# Fitting a nanobody to a DUF3791 protein

How does one binder cover oily side chains, accommodate nearby charges and pair with exposed loop backbone? That is the problem posed by this site on a DUF3791 domain-containing protein from Prevotellaceae.

The target sequence: MDKIRYINMCITQFGKAFGMPSDMSFNYLKEHKALDFIDECYAAEHLLSLDDAIHDMLIISRRNGGTI

The starting nanobody: QVQLQESGGGLVQAGGSLRLSCAASGNLDNVILTGWYRQAPGKERELVAGINEEGSTLYADSVKGRFTISRDNAKNTVYLQMNSLKPEDTAVYYCAVIKLSVSSSSPFEAYWGQGTQVTVSS

Co-folded model of the target and the binder:
Amino acid sequence: MDKIRYINMCITQFGKAFGMPSDMSFNYLKEHKALDFIDECYAAEHLLSLDDAIHDMLIISRRNGGTI
Amino acid sequence: QVQLQESGGGLVQAGGSLRLSCAASGNLDNVILTGWYRQAPGKERELVAGINEEGSTLYADSVKGRFTISRDNAKNTVYLQMNSLKPEDTAVYYCAVIKLSVSSSSPFEAYWGQGTQVTVSS
């Protein structure tokens, strides 16, 4: 799976986990630096389970002012 | 493991207000979000507003400035004040608690109330 497709899947699946439409999920993850994290760490992150990637995005978001 | 009871729904004219309440009981350890979701006919359930253990809040863009989530920790109760209601706010509103899961099958566990109908007439 290429990087752009992976990032879009992460956005969508994070949204499904928390009941966010994809635009809300994107804005949330971008605002709280989780997309920057996935982009920079793609080589390692895309080898993890999707659940692990969602958990990492949650941790990064919370460390950067996220509510969830 | 978590029980949720919603109240406060009903029929209201556009421009009106309602206040929803959600009383939570049971095991509230490891809660990461308590909040309100809504589901209109033919649509997916969506997050409306949430509040975390530190009191930080999150709102859907469609309700910002009109809805306010708050919490009374002494009563384990979360409120949704809904002002300037529109017909498009018509939905079943669910209280939800999201916890970190200890199971390997899912990272999160969600607990739901039975839902309360909000109907906004023009």

Numbering runs sequentially along each chain, without an antibody scheme. Every structure and effect here is computed, not measured. Each step alters the binder and is compared with the working design, the best so far.

## CDR3 and the target's helices

What do asparagine 52 to tyrosine, proline 107 to lysine and phenylalanine 108 to arginine do to affinity? They sharply reduce predicted affinity, leaving no reliable pose. Asn52 normally hydrogen-bonds to the backbone of target Thr67, Pro107 rests on target Asp51, and Phe108 covers target Phe18, Ile54 and Leu58. A charge on that oily patch may be costly, though no replacement is isolated.

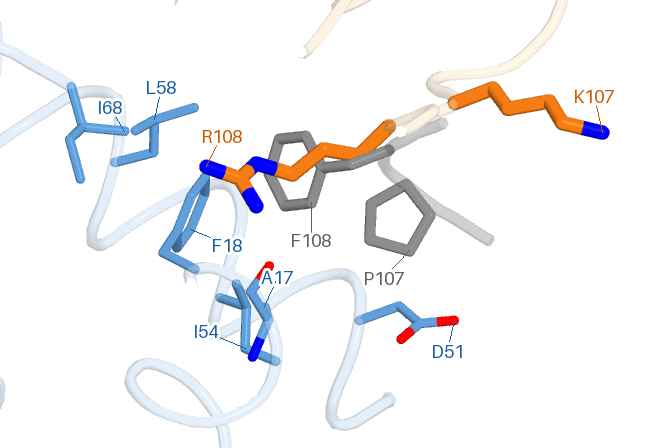
Phenylalanine 108 to arginine and proline 107 to lysine, overlaid on the earlier pose near target Phe18, Asp51 and Leu58, with old side chains gray, new ones orange and target residues blue. In every panel, a dashed line is a polar contact in that particular model; the description keeps to bonds found in a majority of the models.

What follows from leucine 100 to tyrosine, serine 106 to arginine and phenylalanine 108 to leucine? Improvement, predicted to be large, and this becomes the working design. Leu100 only grazed target Leu58, whereas Tyr100 lies against target His55, plausibly a good ring partner. Arg106 brushes target Asp51 and His55, and Leu108 keeps only target Phe18. Binder Glu54 also gains a salt bridge to target Arg62, so credit cannot be divided.

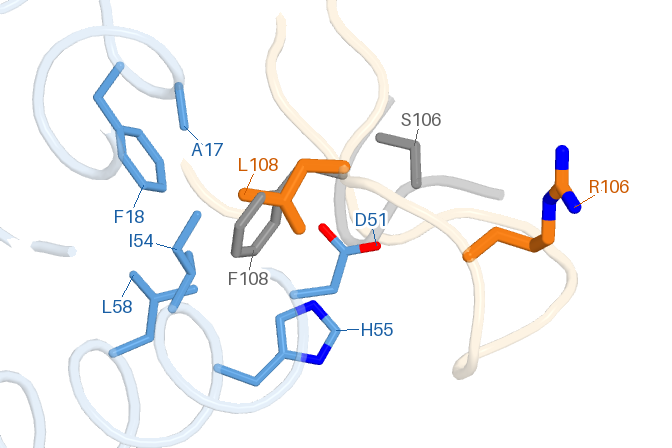
Phenylalanine 108 to leucine and serine 106 to arginine near target Phe18, Asp51 and His55.

Would you expect tyrosine 59 to valine with isoleucine 98 to tyrosine to destabilise the complex? Yes, the prediction is much weaker binding. Val59 loses a faint touch on target Met24. Tyr98 stays on target Phe18 and adds a hydrogen bond to the backbone of target Ala17, but binder Ile32's packing and Glu54's salt bridge disappear. The larger ring may displace its neighbours.

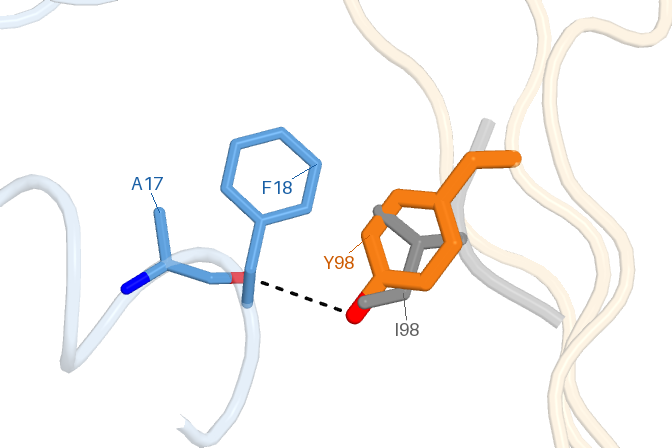
Isoleucine 98 to tyrosine beside target Ala17 and Phe18.

How does affinity respond to tyrosine 59 to histidine, tyrosine 100 to phenylalanine and serine 105 to proline? Predicted affinity falls. His59 still grazes target Met24, Pro105 makes no lasting contact, and Phe100 touches target Leu58 as well as His55. Binder Ile32 leaves target Phe18, but the contacts offer no clear explanation.

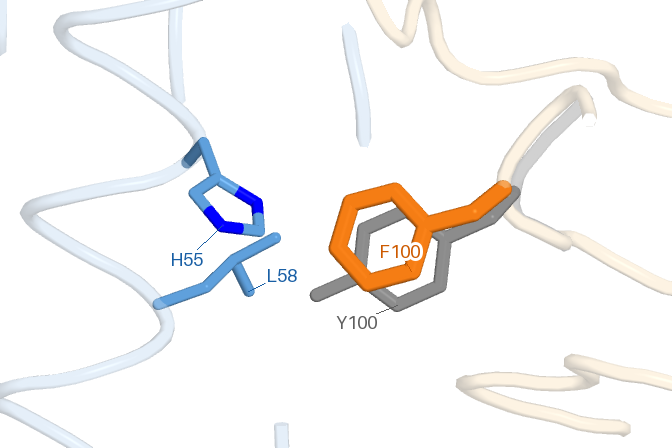
Tyrosine 100 to phenylalanine beside target His55 and Leu58.

## Around the target's Phe18 and Ile68

What verdict describes isoleucine 32 to serine with serine 56 to isoleucine? Decline, a steep predicted one, with no dependable pose. Ile32 in CDR1 spans target Phe18 and Ile68, which small, polar serine would cover poorly. In CDR2, isoleucine cannot reproduce Ser56's hydrogen bond to target Thr67 and adds bulk. Either could matter.

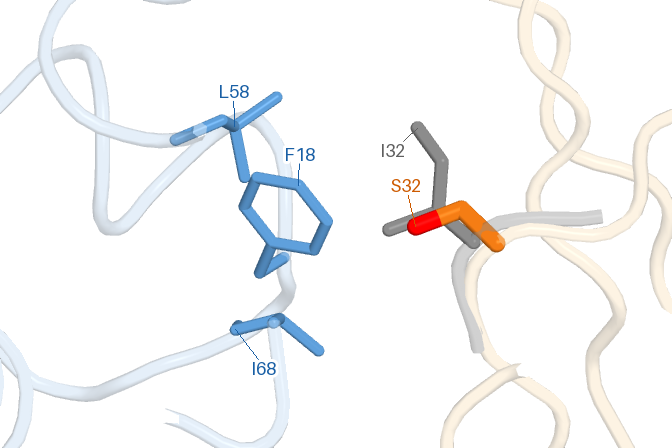
Isoleucine 32 to serine, overlaid on the earlier pose near target Phe18, Leu58 and Ile68.

Should alanine 110 to threonine unsettle the complex? No, predicted stability stays about the same, and the replacement is not kept. Neither side chain holds a steady target contact from this CDR3 position. Binder Ile32 slips off target Phe18 without evident cost.

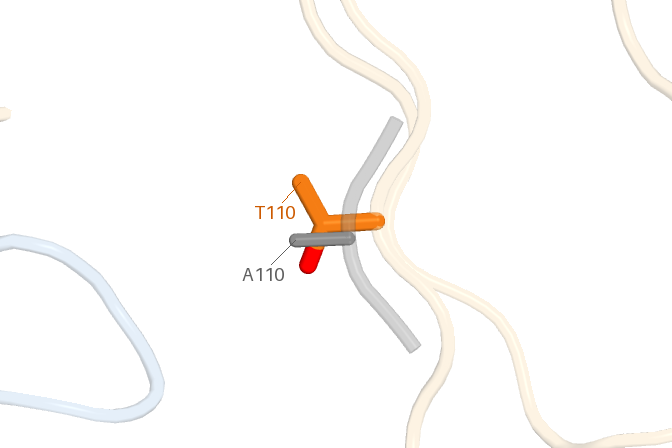
Alanine 110 to threonine, with no target residue close enough to draw.

What happens to affinity with isoleucine 98 to serine, tyrosine 100 to arginine and serine 105 to alanine? It is predicted to plunge, and the pose becomes uncertain. Position 105 has no steady contact to lose, so suspicion falls on removing Ile98's hydrocarbon from target Phe18 and Tyr100's ring from target His55.

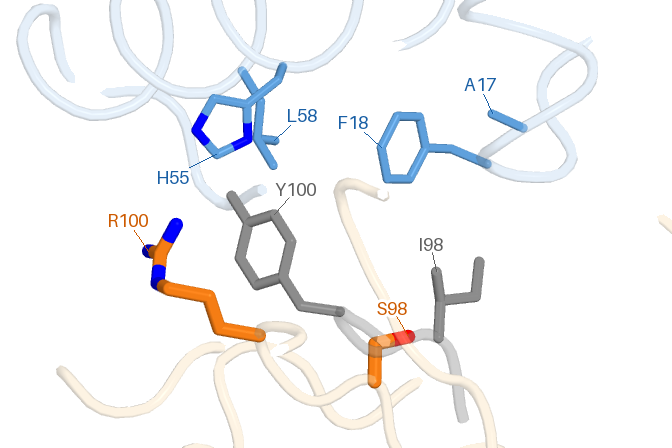
Tyrosine 100 to arginine and isoleucine 98 to serine near target Phe18 and His55.

What is the verdict on isoleucine 32 to tyrosine, tyrosine 59 to arginine and tyrosine 100 to glutamate? A decline in predicted binding. Tyr32 meets target Leu58 instead of Phe18 and Ile68, Glu100 scarcely reaches target His55, and Arg59 still only skims target Met24. Binder Arg106 gains a backbone hydrogen bond to His55, apparently too little to offset the lost packing.

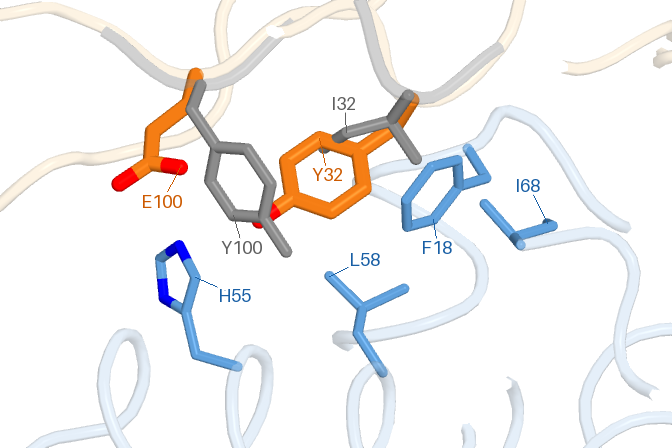
Isoleucine 32 to tyrosine and tyrosine 100 to glutamate near target Phe18, His55, Leu58 and Ile68.

Would leucine 33 to tyrosine with tyrosine 59 to glycine destabilise the complex? Yes, severely in the prediction, which finds no convincing pose. Leu33 sits against target Ile68, where a ring may not fit. Tyr59 hardly meets the target, but glycine there could loosen the binder's own structure.

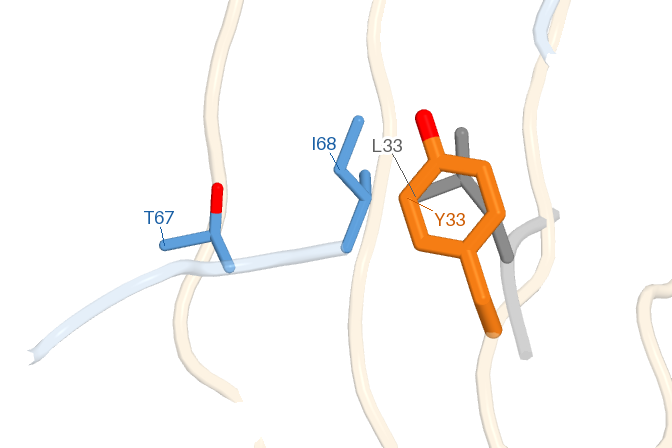
Leucine 33 to tyrosine beside target Thr67 and Ile68.

What does serine 56 to proline alone do to affinity? It greatly reduces predicted affinity. The hydrogen bond to target Thr67 dwindles to a glancing contact. Proline also restricts the backbone and lacks an amide hydrogen, so a distorted CDR2 may matter more than the missing hydroxyl.

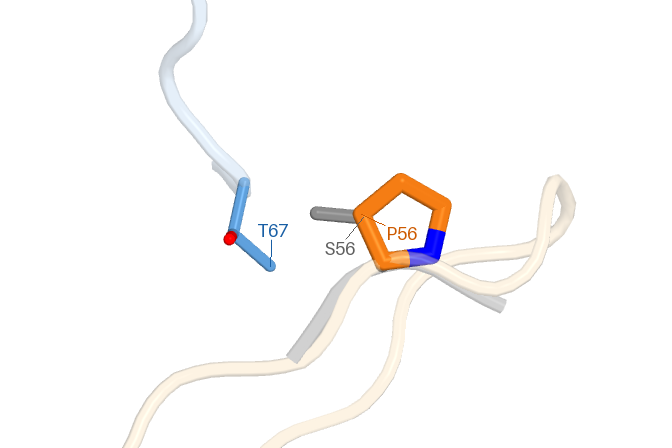
Serine 56 to proline beside target Thr67.

## The middle of CDR3

A verdict on valine 102 to serine? Improvement in predicted binding, so Ser102 joins the working design. Neither residue steadily touches the target, and contacts do not explain the gain. Perhaps a polar side chain suits this part of the loop.

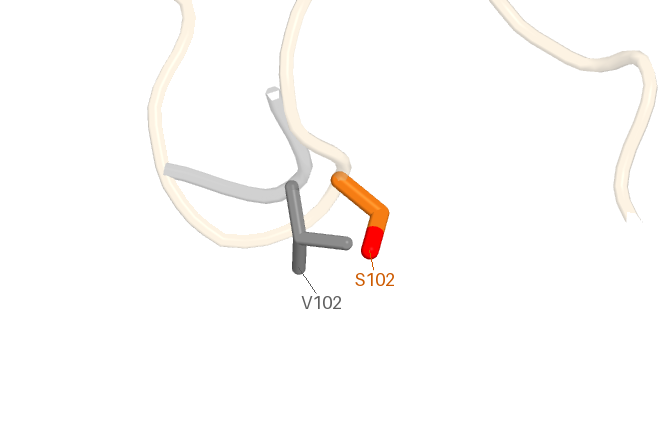
Valine 102 to serine, with no target residue within drawing range.

Do you expect isoleucine 32 to valine with proline 107 to isoleucine to destabilise the complex? No, it is predicted to be stabilised, and both are kept. Val32 retains target Phe18 and Ile68 while giving up target Leu58. Where Pro107 brushed target Asp51, Ile107 packs against Asp51 and His55 and forms a backbone hydrogen bond to Asp51, plausibly using the amide hydrogen that proline lacks. Binder Arg106 loses its packing on target Asp51 and Asp52.

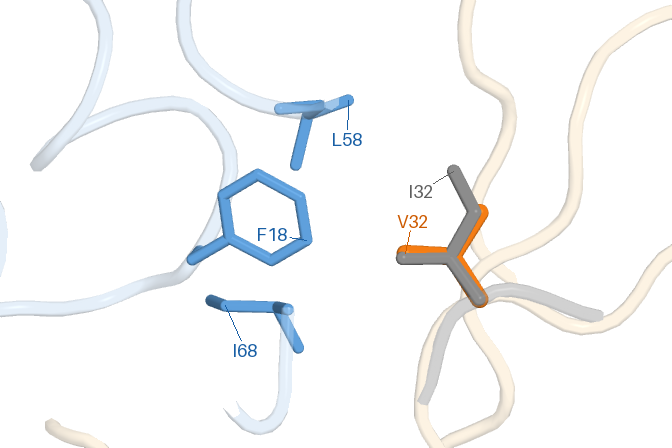
Isoleucine 32 to valine near target Phe18, Leu58 and Ile68.

Where does affinity go with serine 56 to glycine, tyrosine 100 to leucine and serine 104 to asparagine? Down, by prediction. Gly56 gives up the hydrogen bond and packing with target Thr67, while position 104 remains out of contact. Leu100 barely reaches target His55, where tyrosine covered both His55 and Leu58. The missing ring is a plausible cause, though untested alone.

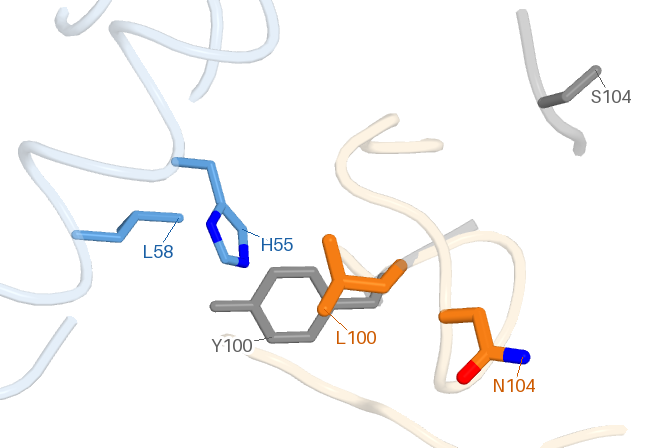
Tyrosine 100 to leucine and serine 104 to asparagine, with target His55 and Leu58.

How would you sum up isoleucine 98 to asparagine, tyrosine 100 to leucine and isoleucine 107 to tyrosine? A large predicted decline. Asn98 still touches target Phe18, but offers a polar amide to an oily ring. Leu100 again barely meets target His55, and Tyr107 loses the hydrogen bond to target Asp51. The binder's framework Tyr37 also loses its bond to Phe18's backbone.

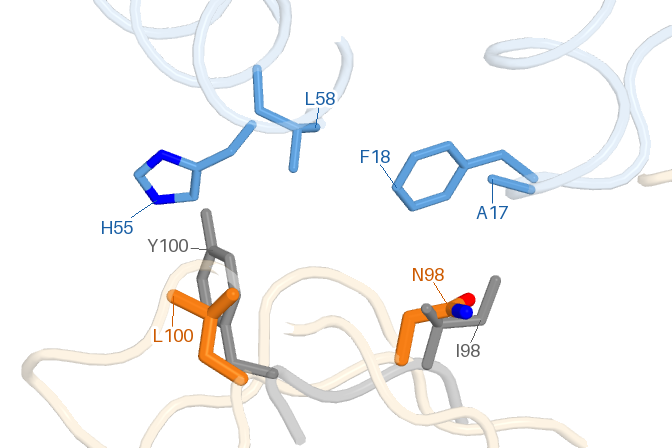
Isoleucine 98 to asparagine and tyrosine 100 to leucine near target Phe18 and His55.

## Around the target's Thr67 loop

Is the complex destabilised by leucine 33 to alanine with leucine 58 to methionine? Yes, heavily in the prediction, with no trustworthy pose. Both binder leucines press on target Ile68, and the one at 58 also meets target Thr67. Shortening one and making the other more flexible may undo that fit.

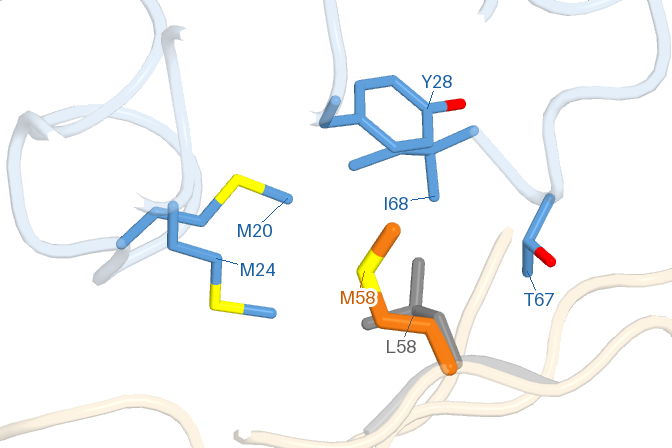
Binder leucine 58 to methionine, overlaid on the earlier pose near target Met24, Thr67 and Ile68.

What do valine 32 to phenylalanine and isoleucine 98 to leucine do to affinity? They lower predicted affinity sharply. Both still touch target Phe18, but Phe32 misses target Ile68. Binder Leu47 and Ser56 lose their packing on target Met20 and Thr67 respectively, while binder Leu58 gains target Met24. Shape, it seems, matters as well as oiliness.

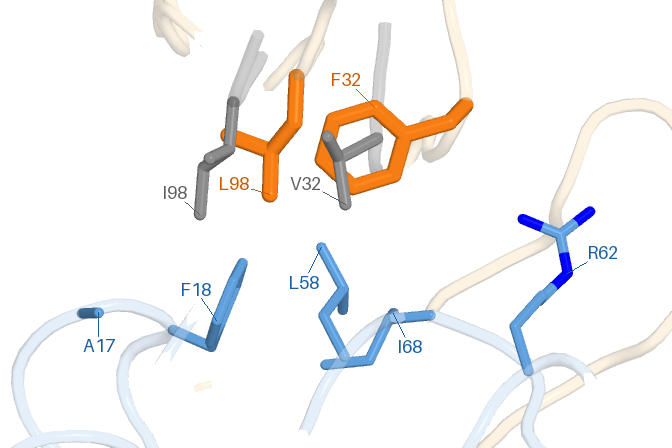
Valine 32 to phenylalanine and isoleucine 98 to leucine near target Phe18, Leu58 and Ile68.

And a word for serine 56 to glycine with alanine 110 to threonine? Improvement in predicted binding, and both enter the working design. Gly56 surrenders the hydrogen bond to target Thr67, and Thr110 merely grazes target Ala17, so contacts explain little. Serine's bond is evidently dispensable here. Glycine may allow a backbone shape that proline forbids.

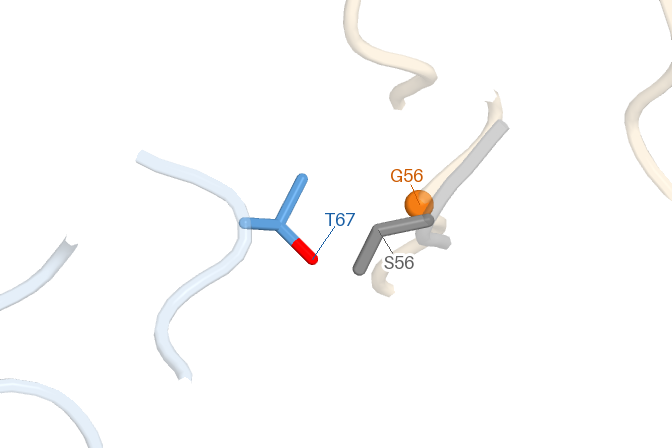
Serine 56 to glycine beside target Thr67.

Would you expect asparagine 52 to aspartate to destabilise the complex? Yes, the predicted loss is large. The binder's new aspartate still rests on target Thr67, but the hydrogen bond to its backbone is gone. Asparagine can donate to a carbonyl, whereas the similarly shaped carboxylate cannot, which probably explains the loss.

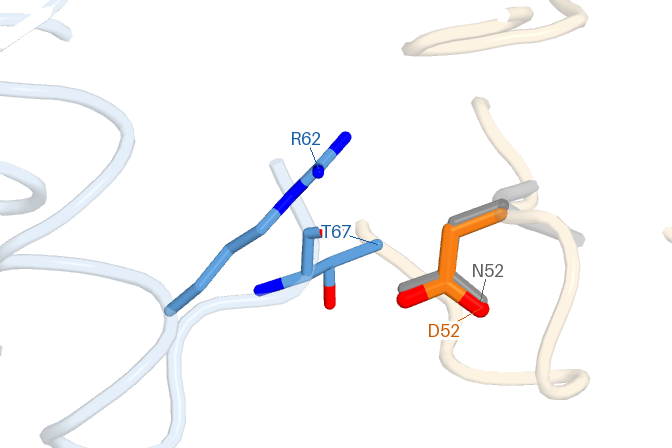
Binder asparagine 52 to aspartate near target Arg62 and Thr67.

## The whole interface

The best design carries Val32, Gly56, Tyr100, Ser102, Arg106, Ile107, Leu108 and Thr110. It is predicted to bind far better than the start, with a confidently modelled interface.

Its sequence: QVQLQESGGGLVQAGGSLRLSCAASGNLDNVVLTGWYRQAPGKERELVAGINEEGGTLYADSVKGRFTISRDNAKNTVYLQMNSLKPEDTAVYYCAVIKYSSSSSRILETYWGQGTQVTVSS

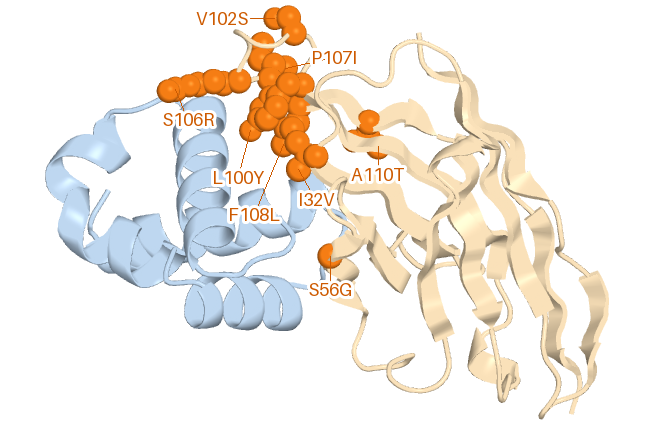
The final complex, with the target pale blue, the binder pale orange and side chains that differ from the start as orange spheres.

So what does this target want? The predictions favor aliphatic side chains around its Phe18 and Ile68: binder Val32, Ile98 and Leu108 on the former, and Val32, Leu33 and Leu58 on the latter. They favor keeping the hydrogen bonds from binder Tyr37 and Leu47 to the target backbone at Phe18 and Gly19, and from binder Asn52 and Thr57 to target Thr67.

On the helical face, the favored design sets Tyr100 against target His55, and pairs Glu54 with target Arg62 and Arg106 with target Asp52. Ile107 comes with a predicted gain, although its contacts do not persist in the final model.

The predictions argue against aspartate at binder position 52 and proline at 56. Less certainly, since these replacements come in groups, they also discourage rings or polar side chains at 32 and 98, resizing Leu33, and removing Tyr59 or Tyr100.